# Nanobody recognition of a putative fructosamine 3-kinase

The target is a putative fructosamine 3-kinase from a Synechococcus species.

Target sequence: MAPALNRGGWRDDWGSAFLELRLRPQLEILDGLQLDSTDLNPLLLRLAEHLNEHQPRPALVHGDLWGGNAASLSDGRGSIFDPASWWADREVDLAMTRLFGGFGEAFRSAYREVIPDASGADDRVEIYNLYHLLNHANLFGGSYLIQCRASLKDLARRL

Starting nanobody, numbered sequentially rather than by an antibody scheme: QVQLVESGGGLVQAGGSLRLSCAASERRFSLFASGWFRQAPGKEREFVAAIDSSGGRTDYADSVKGRFTISRDNNKNTISLQMNSLKPEDTAVYYCAATLLWRGPGRAEEYYHWGQGTQVTVSS

In silico complex, binder last:
């Protein structure tokens, strides 16, 4: 379907695409001593399997949708800016609105009125946001690494 | 479950060549980085070669650089090791290994899936 993957390392499924394009690059930068590498491999395989079951339609996502890249205009309209767009599950954007603040339930309720949540959407939020936590841990360290460990532990328990 | 099966081992005279193959049972094997390790009697398992999931990055132990070539065919879910200019000190059981991440490719503890091994014996 939506071939977001390199055929030399070609992946047929969305979960494989997410692991290859989002999670693997960040995880390969992180020192294994900062994350418990003995548990990571089985978890990543289960994450990919979980996402593969979802089979989303490809969407052109904003890719960096958090409070700092959104604003209200003086006439009350919303604006979003500074995208890092790619073809992905639309839930990637929605998940990020829940991670760093700046979006409230009014936004999410309005969105659901246009496009209802897909089955299992709540379960995928933490999976999609793991990328952002890893990326921020790589850039800034500190509390983001703690959040990555907590997220990986929670995902290991749930998946 | 990822299962790895090595083949191609055997007896060869010094200076000769062998090609090892590793077949994977997992349809998603193209997600995996892979490597070859070897263990001679009485010695620790040691790194030989590694290749990332796409085949774009490779790494080799100094003792085999220029003589061994790792390659992969993601359509067949196989990893190969071409071993040229073999020496008696290359004698070992050779193991195929796989992991999802390219982190410390020479570090055996980063690999979570292992084959049963194939014997390579290089005679004088």
């Amino acid at each position: 379907m939506a071939p977001a993957l390199n055929r030399g390392g070609w992946r047929d499924d969305w979960g494989s695409a997410f692991l290859e394009l989002r999670l693997r690059p960040q995880l390969e930068i992180l020192d294994g001593l900062q994350l418990d590498s003995t548990d990571l491999n089985p978890l990543l395989l289960r994450l990919a399997e979980h996402l593969n079951e979802h089979q989303p339609r490809p969407a052109l996502v904003h890719g960096d949708l958090w409070g700092g890249n959104a604003a209200s205009l003086s006439d009350g309209r919303g604006s979003i800016f500074d995208p890092a767009s790619w073809w992905a599950d639309r839930e990637v954007d929605l998940a990020m609105t829940r991670l760093f603040g700046g979006f409230g339930e009014a936004f999410r309720s309005a969105y659901r009125e246009v496009i209802p949540d897909a089955s299992g959407a709540d379960d995928r939020v933490e999976i999609y946001n793991l990328y952002h936590l890893l990326n921020h841990a790589n850039l800034f360290g500190g509390s983001y690494l703690i959040q990555c460990r907590a997220s990986l532990k929670d995902l290991a328990r749930r998946l | 479950q990822v299962q790895l099966v090595e083949s191609g081992g055997g007896l060869v005279q010094a200076g000769g060549s062998l090609r090892l193959s590793c077949a994977a049972s997992e349809r998603r094997f193209s997600l995996f980085a892979s490597g070859w390790f070897r263990q001679a009697p009485g010695k620790e398992r040691e790194f030989v070669a590694a290749i990332d999931s796409s085949g774009g990055r490779t790494d080799y132990a100094d003792s085999v650089k220029g003589r061994f070539t790792i390659s992969r065919d993601n359509n067949k879910n196989t990893i190969s090791l071409q071993m040229n200019s073999l020496k008696p000190e290359d004698t070992a059981v050779y193991y195929c290994a796989a992991t999802l991440l390219w982190r410390g490719p020479g570090r055996a503890e980063e690999y979570y899936h292992w084959g049963q091994g194939t014997q390579v014996t290089v005679s004088s």

All structures and binding outcomes here are computed predictions, not laboratory measurements.

## R27N/S30G/L100Y

As modelled, R27N/S30G/L100Y is a loss for binding. The nanobody gives up a charge and a hydroxyl in CDR1 and gains an aromatic ring in CDR3. Neither the starting design nor the mutant docks convincingly, so contacts cannot explain the difference. The starting design remains the incumbent.

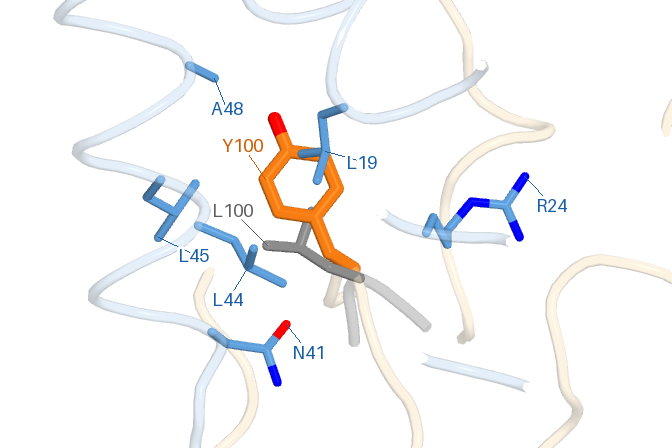
L100Y near target Leu19, Arg24, Asn41, Leu44 and Leu45, with the old side chain gray, the new one orange and target residues blue. Throughout, dashed lines are the polar contacts of just the one model drawn; the text follows the consensus of the predictions, so the two can differ.

## R57G/R103I/Y112N

The R57G/R103I/Y112N mutant is predicted to bind worse. It sheds positive charges in CDR2 and CDR3 and trades a CDR3 ring for a small amide. Its placement is too uncertain to suggest a cause, and it is set aside.

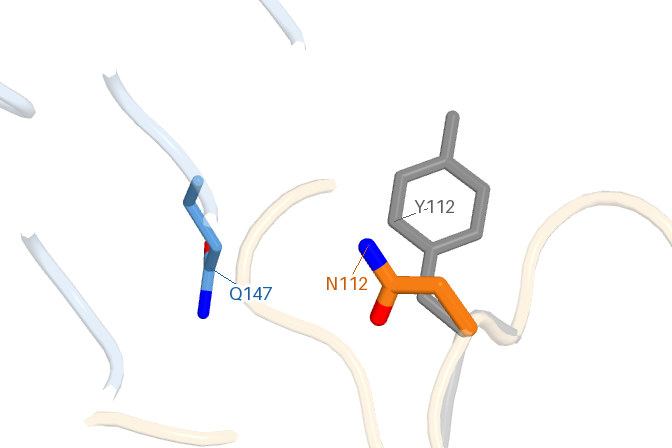
Y112N near target Gln147, with the old binder laid onto the new pose.

## L31F/R103Y/Y112M

The L31F/R103Y/Y112M changes seem to hurt predicted binding. Aromatic rings enter CDR1 and CDR3, while flexible methionine replaces the nanobody's Tyr112. Again there is no reliable complex to interpret, and the incumbent stands.

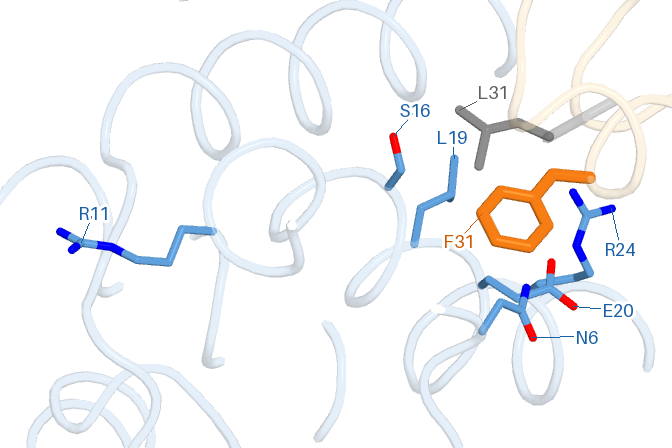
L31F near target Ser16, Leu19, Glu20 and Arg24.

## R28K/L31Q/Y112Q

In the calculation, R28K/L31Q/Y112Q is a setback for binding. Lysine preserves the charge at CDR1 position 28, while two largely hydrophobic side chains become polar amides. The docking stays unresolved, leaving the loss unexplained, and none of the changes is kept.

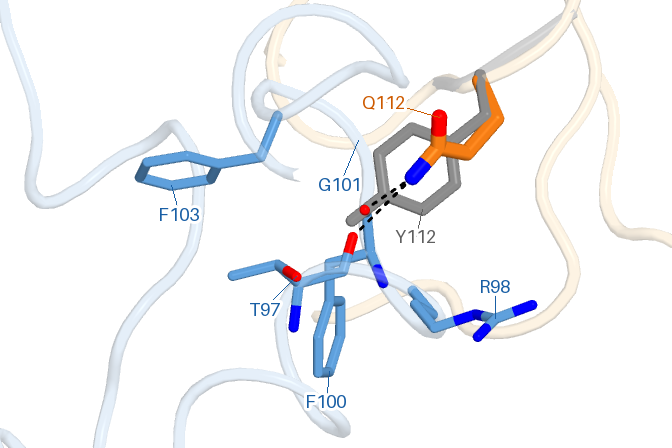
Y112Q near target Thr97, Arg98, Phe100 and Phe103, with the old binder laid onto the new pose.

## R28T/S54N/T99D

The R28T/S54N/T99D mutant is predicted to bind far better, and becomes the incumbent. A defined complex now emerges. In CDR3, Asp99 forms a hydrogen bond with target Asn41, whose amide is a natural donor to a carboxylate. In CDR1, Thr28 just grazes target Ser16 and Leu45, and in CDR2, Asn54 finds no lasting partner.

The new hydrogen bond may anchor the loop, or removing the long, charged Arg28 may let CDR1 approach the target's helices. Because the three changes arrive together, none can claim the gain alone.

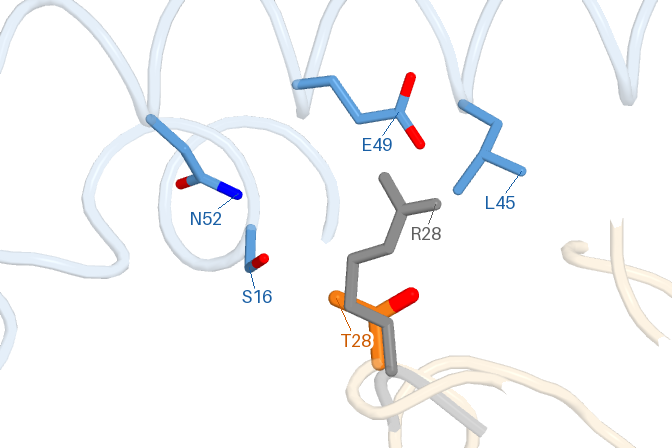
R28T near target Ser16, Leu45, Glu49 and Asn52.

## D99G/L101F/W102Y

The D99G/L101F/W102Y changes appear to hurt predicted binding badly. In the incumbent, these CDR3 residues all engage the target: Asp99 bonds to Asn41, Leu101 lies against Arg24, Leu27 and Glu28, and the Trp102 backbone bonds to Glu28. The mutant has no dependable pose and is discarded. Glycine removes the carboxylate and may loosen the loop, but the two aromatic substitutions could also contribute.

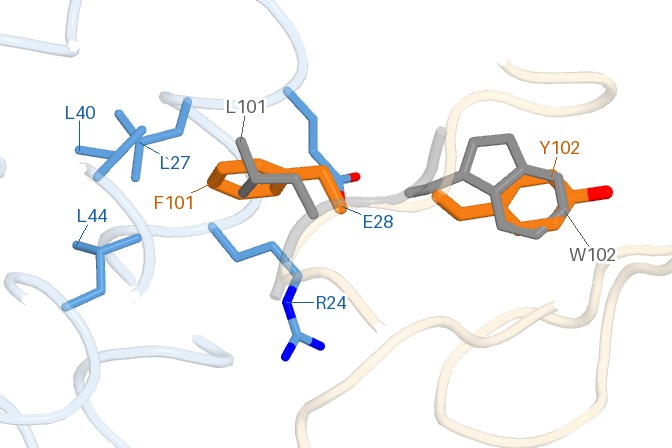
L101F and W102Y near target Arg24, Leu27, Glu28 and Leu44, with the mutant laid onto the earlier pose.

## T28S/D99G/R107P

By prediction, T28S/D99G/R107P is a large loss for binding, and the incumbent stays. The defined pose disappears. The nanobody's Thr28 had only a glancing contact and its Arg107 no persistent one, so suspicion falls again on losing the bond from Asp99 to target Asn41. Proline, however, could distort CDR3 without touching the target.

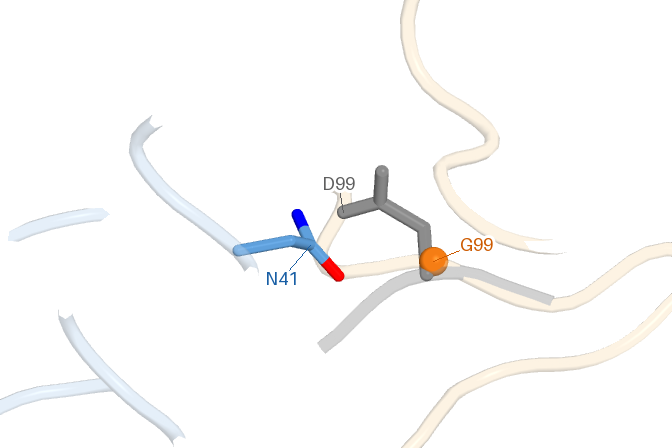
D99G near target Asn41, with the mutant laid onto the earlier pose.

## S53G/D99S/L101Q

The S53G/D99S/L101Q mutant is expected to bind far worse, and is dropped. Glycine removes the hydroxyl of CDR2 Ser53, which hydrogen-bonds to target Arg24. Serine at 99 is shorter than aspartate and uncharged, and glutamine at 101 puts a polar group where leucine met target Leu27. No clear pose survives. Three losing mutants now share the removal of Asp99, which suggests its importance without isolating it.

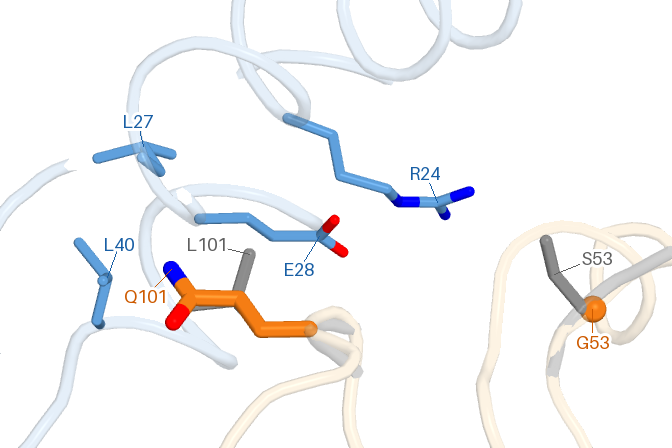
L101Q and S53G near target Arg24, Leu27 and Glu28, with the mutant laid onto the earlier pose.

## R57Y/L100R

The R57Y/L100R changes seem to damage predicted binding severely. In the incumbent, CDR2 Arg57 forms a salt bridge with target Glu28. CDR3 Leu100 nestles among target Leu19, Asn41, Leu44 and Leu45, while its backbone bonds to Arg24 and Asn41. Tyrosine cannot supply the ion pair, and arginine would bring charge into a leucine-lined patch beside another arginine. Either could explain why the mutant no longer settles on the target. Neither change is retained.

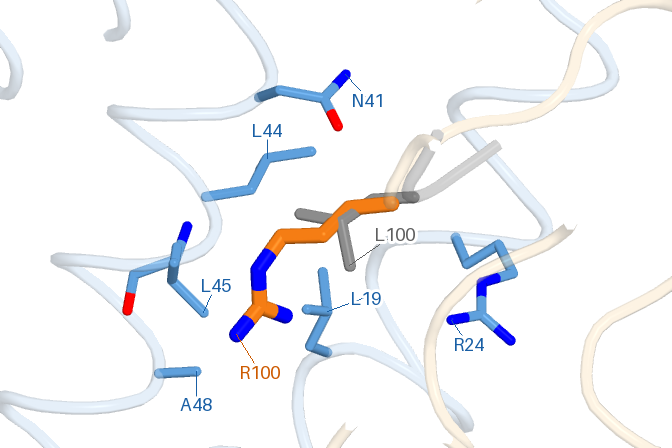
L100R near target Leu19, Arg24, Asn41, Leu44 and Leu45, with the mutant laid onto the earlier pose.

## L31E/W102R

As computed, L31E/W102R is a heavy loss for binding. CDR1 Leu31 rests on target Ser16 and Glu20, with a backbone bond to Arg24, so glutamate here would probably face repulsion from Glu20. The nanobody's Trp102 bonds to target Glu28 through its backbone, but replacing its ring might reshape the loop. The mutant's placement is uncertain, and the incumbent holds.

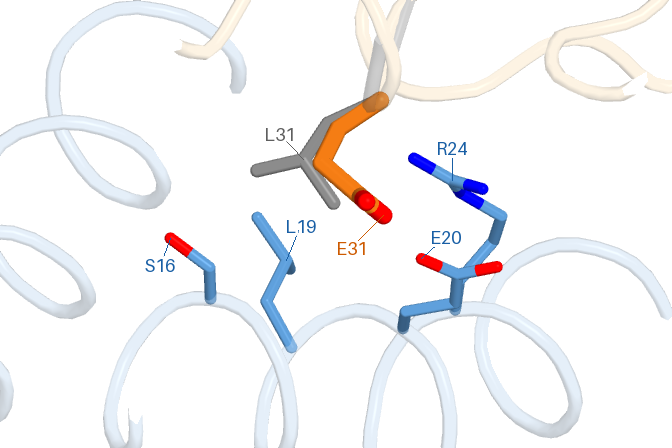
L31E near target Ser16, Leu19, Glu20 and Arg24, with the mutant laid onto the earlier pose.

## L31H/L100I/Y112H

The L31H/L100I/Y112H mutant is predicted to bind worse, and is not kept. It does retain a defined pose. His31 adds hydrogen bonds to target Ser16 and Glu20 and touches Leu19 and Leu45. Ile100 keeps both backbone bonds but loses target Leu19. Where Tyr112 covered target Asn41 and Pro42, His112 meets Asp39 instead.

Elsewhere, the nanobody's His113 gains a bond to target Asn41 and its Trp102 leans on Glu28. However, its Ser53 releases target Arg24, and its Asp99 comes close to the like-charged target Asp39. That repulsion and the lost packing may outweigh the added hydrogen bonds.

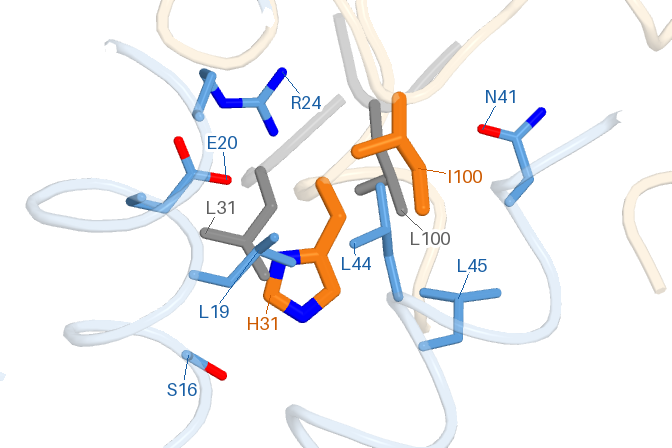
L100I and L31H near target Ser16, Leu19, Glu20, Arg24, Asn41 and Leu45.

## T28D/S53Y/L100W

The T28D/S53Y/L100W changes look very harmful to predicted binding. Aspartate adds charge at the lightly engaged position 28, tyrosine replaces the small serine bonded to target Arg24, and tryptophan must fit where Leu100 sat among the target's leucines. Crowding at either aromatic residue is plausible, though the mutant offers no trustworthy pose to confirm it. The incumbent is unchanged.

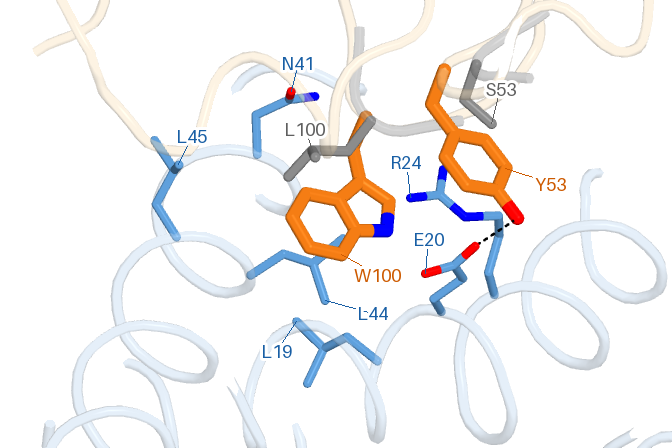
L100W and S53Y near target Leu19, Glu20, Arg24, Asn41 and Leu44.

## L101F/E110K

On the model's evidence, L101F/E110K is a gain for binding, and it becomes the incumbent. Phe101 keeps leucine's contacts with target Arg24, Leu27 and Glu28 and extends to Ser37 and Leu44. The nanobody's Arg103 and His113 gain hydrogen bonds to target Ser37 and Asn41, respectively. Three polar links are lost: Ser53 to target Arg24, and both Arg57 and the Trp102 backbone to target Glu28.

The broader ring probably fills its site more completely. Position 110, also in CDR3, makes no consistent contact before or after, although its charge reversal could help near an acidic surface. The earlier loss with D99G/L101F/W102Y thus probably owed more to the accompanying changes than to phenylalanine.

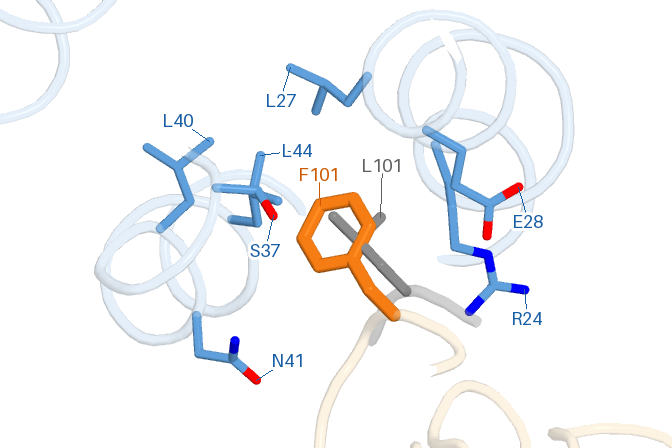
L101F near target Arg24, Leu27, Glu28, Ser37 and Leu44.

## L100F/F101H/Y112R

The L100F/F101H/Y112R mutant is predicted to bind far worse, and is rejected. It alters three packing residues of CDR3, and the pose becomes indeterminate. Phenylalanine may be too wide for the space beside target Leu19 and Leu44. Histidine at 101 is more polar than the ring it replaces, and arginine at 112 lacks tyrosine's aromatic face for target Pro42. Their separate costs are unknown.

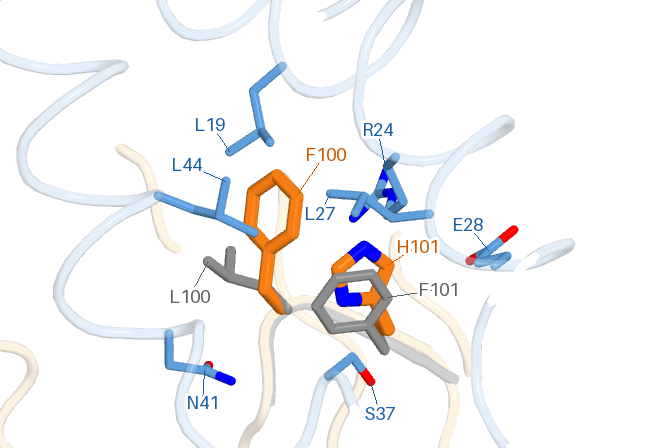
F101H and L100F near target Leu19, Arg24, Leu27, Asn41 and Leu44, with the mutant laid onto the earlier pose.

## F32L/S34V/L100I

The F32L/S34V/L100I changes seem to help predicted binding, and are carried forward. In CDR1, Leu32 maintains phenylalanine's contact with target Leu45, while Val34, like the serine before it, makes no regular contact. Ile100 preserves the backbone bonds and the packing against target Leu19, Asn41 and Leu44, and adds Leu45. The nanobody's Leu31 now reaches target Leu19 and its Ser53 regains target Arg24, although its Arg103 loses a salt bridge to target Asp31.

The aliphatic side chains may fit more closely together over the target's leucines. Since L100I also appeared in a losing mutant, the credit belongs to the combination.

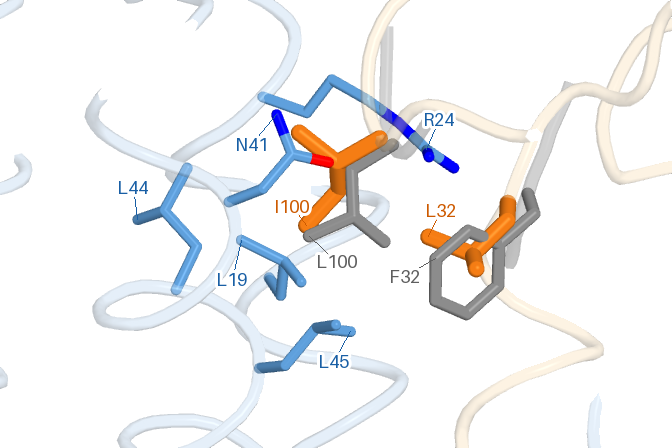
L100I and F32L near target Leu19, Arg24, Asn41, Leu44 and Leu45.

## The best design

The best design combines R28T/F32L/S34V/S54N/T99D/L100I/L101F/E110K. It has a confidently modelled interface and is predicted to bind far better than the starting nanobody.

Final sequence: QVQLVESGGGLVQAGGSLRLSCAASERTFSLLAVGWFRQAPGKEREFVAAIDSNGGRTDYADSVKGRFTISRDNNKNTISLQMNSLKPEDTAVYYCAADIFWRGPGRAEKYYHWGQGTQVTVSS

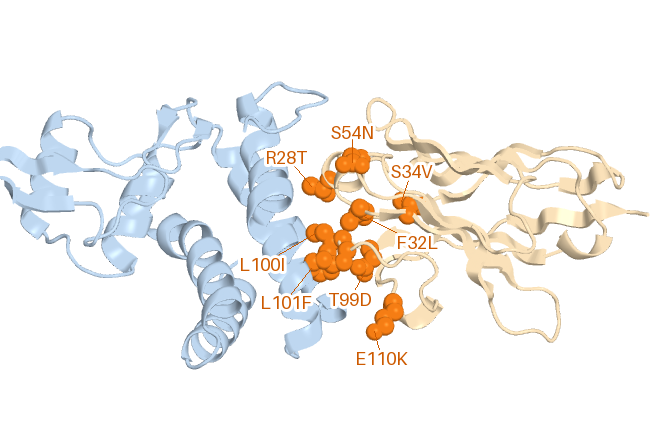
The whole final complex, with the target pale blue, the nanobody pale orange and side chains that differ from the start as orange spheres.

## What this target wants from a binder

The predictions favor a hydrophobic CDR3 tip set against the target's helices and secured by hydrogen bonds. Binder position 100 suits leucine or isoleucine, packed among target Leu19, Leu44 and Leu45 with its backbone bonded to Arg24 and Asn41. Position 101 accommodates phenylalanine, reaching target Leu27, Leu40 and Leu44. Aspartate at 99 pairs with target Asn41, and tyrosine at 112 covers target Thr38, Asn41 and Pro42.

In CDR1, leucines at 31 and 32 suit target Leu19 and Leu45, and threonine at 28 rests against target Glu49. Polar links complete the interface: binder Arg27 to target Asp13, Ser53 to Arg24, Arg103 to Ser37, and the backbone of framework Asn75 to Arg7.

The predictions disfavor aromatic or charged residues at 100, polar residues at 101, and replacing Leu31, Asp99 or Tyr112. Each of these warnings comes from mutants with several changes, so it is an inference about the position rather than an isolated effect.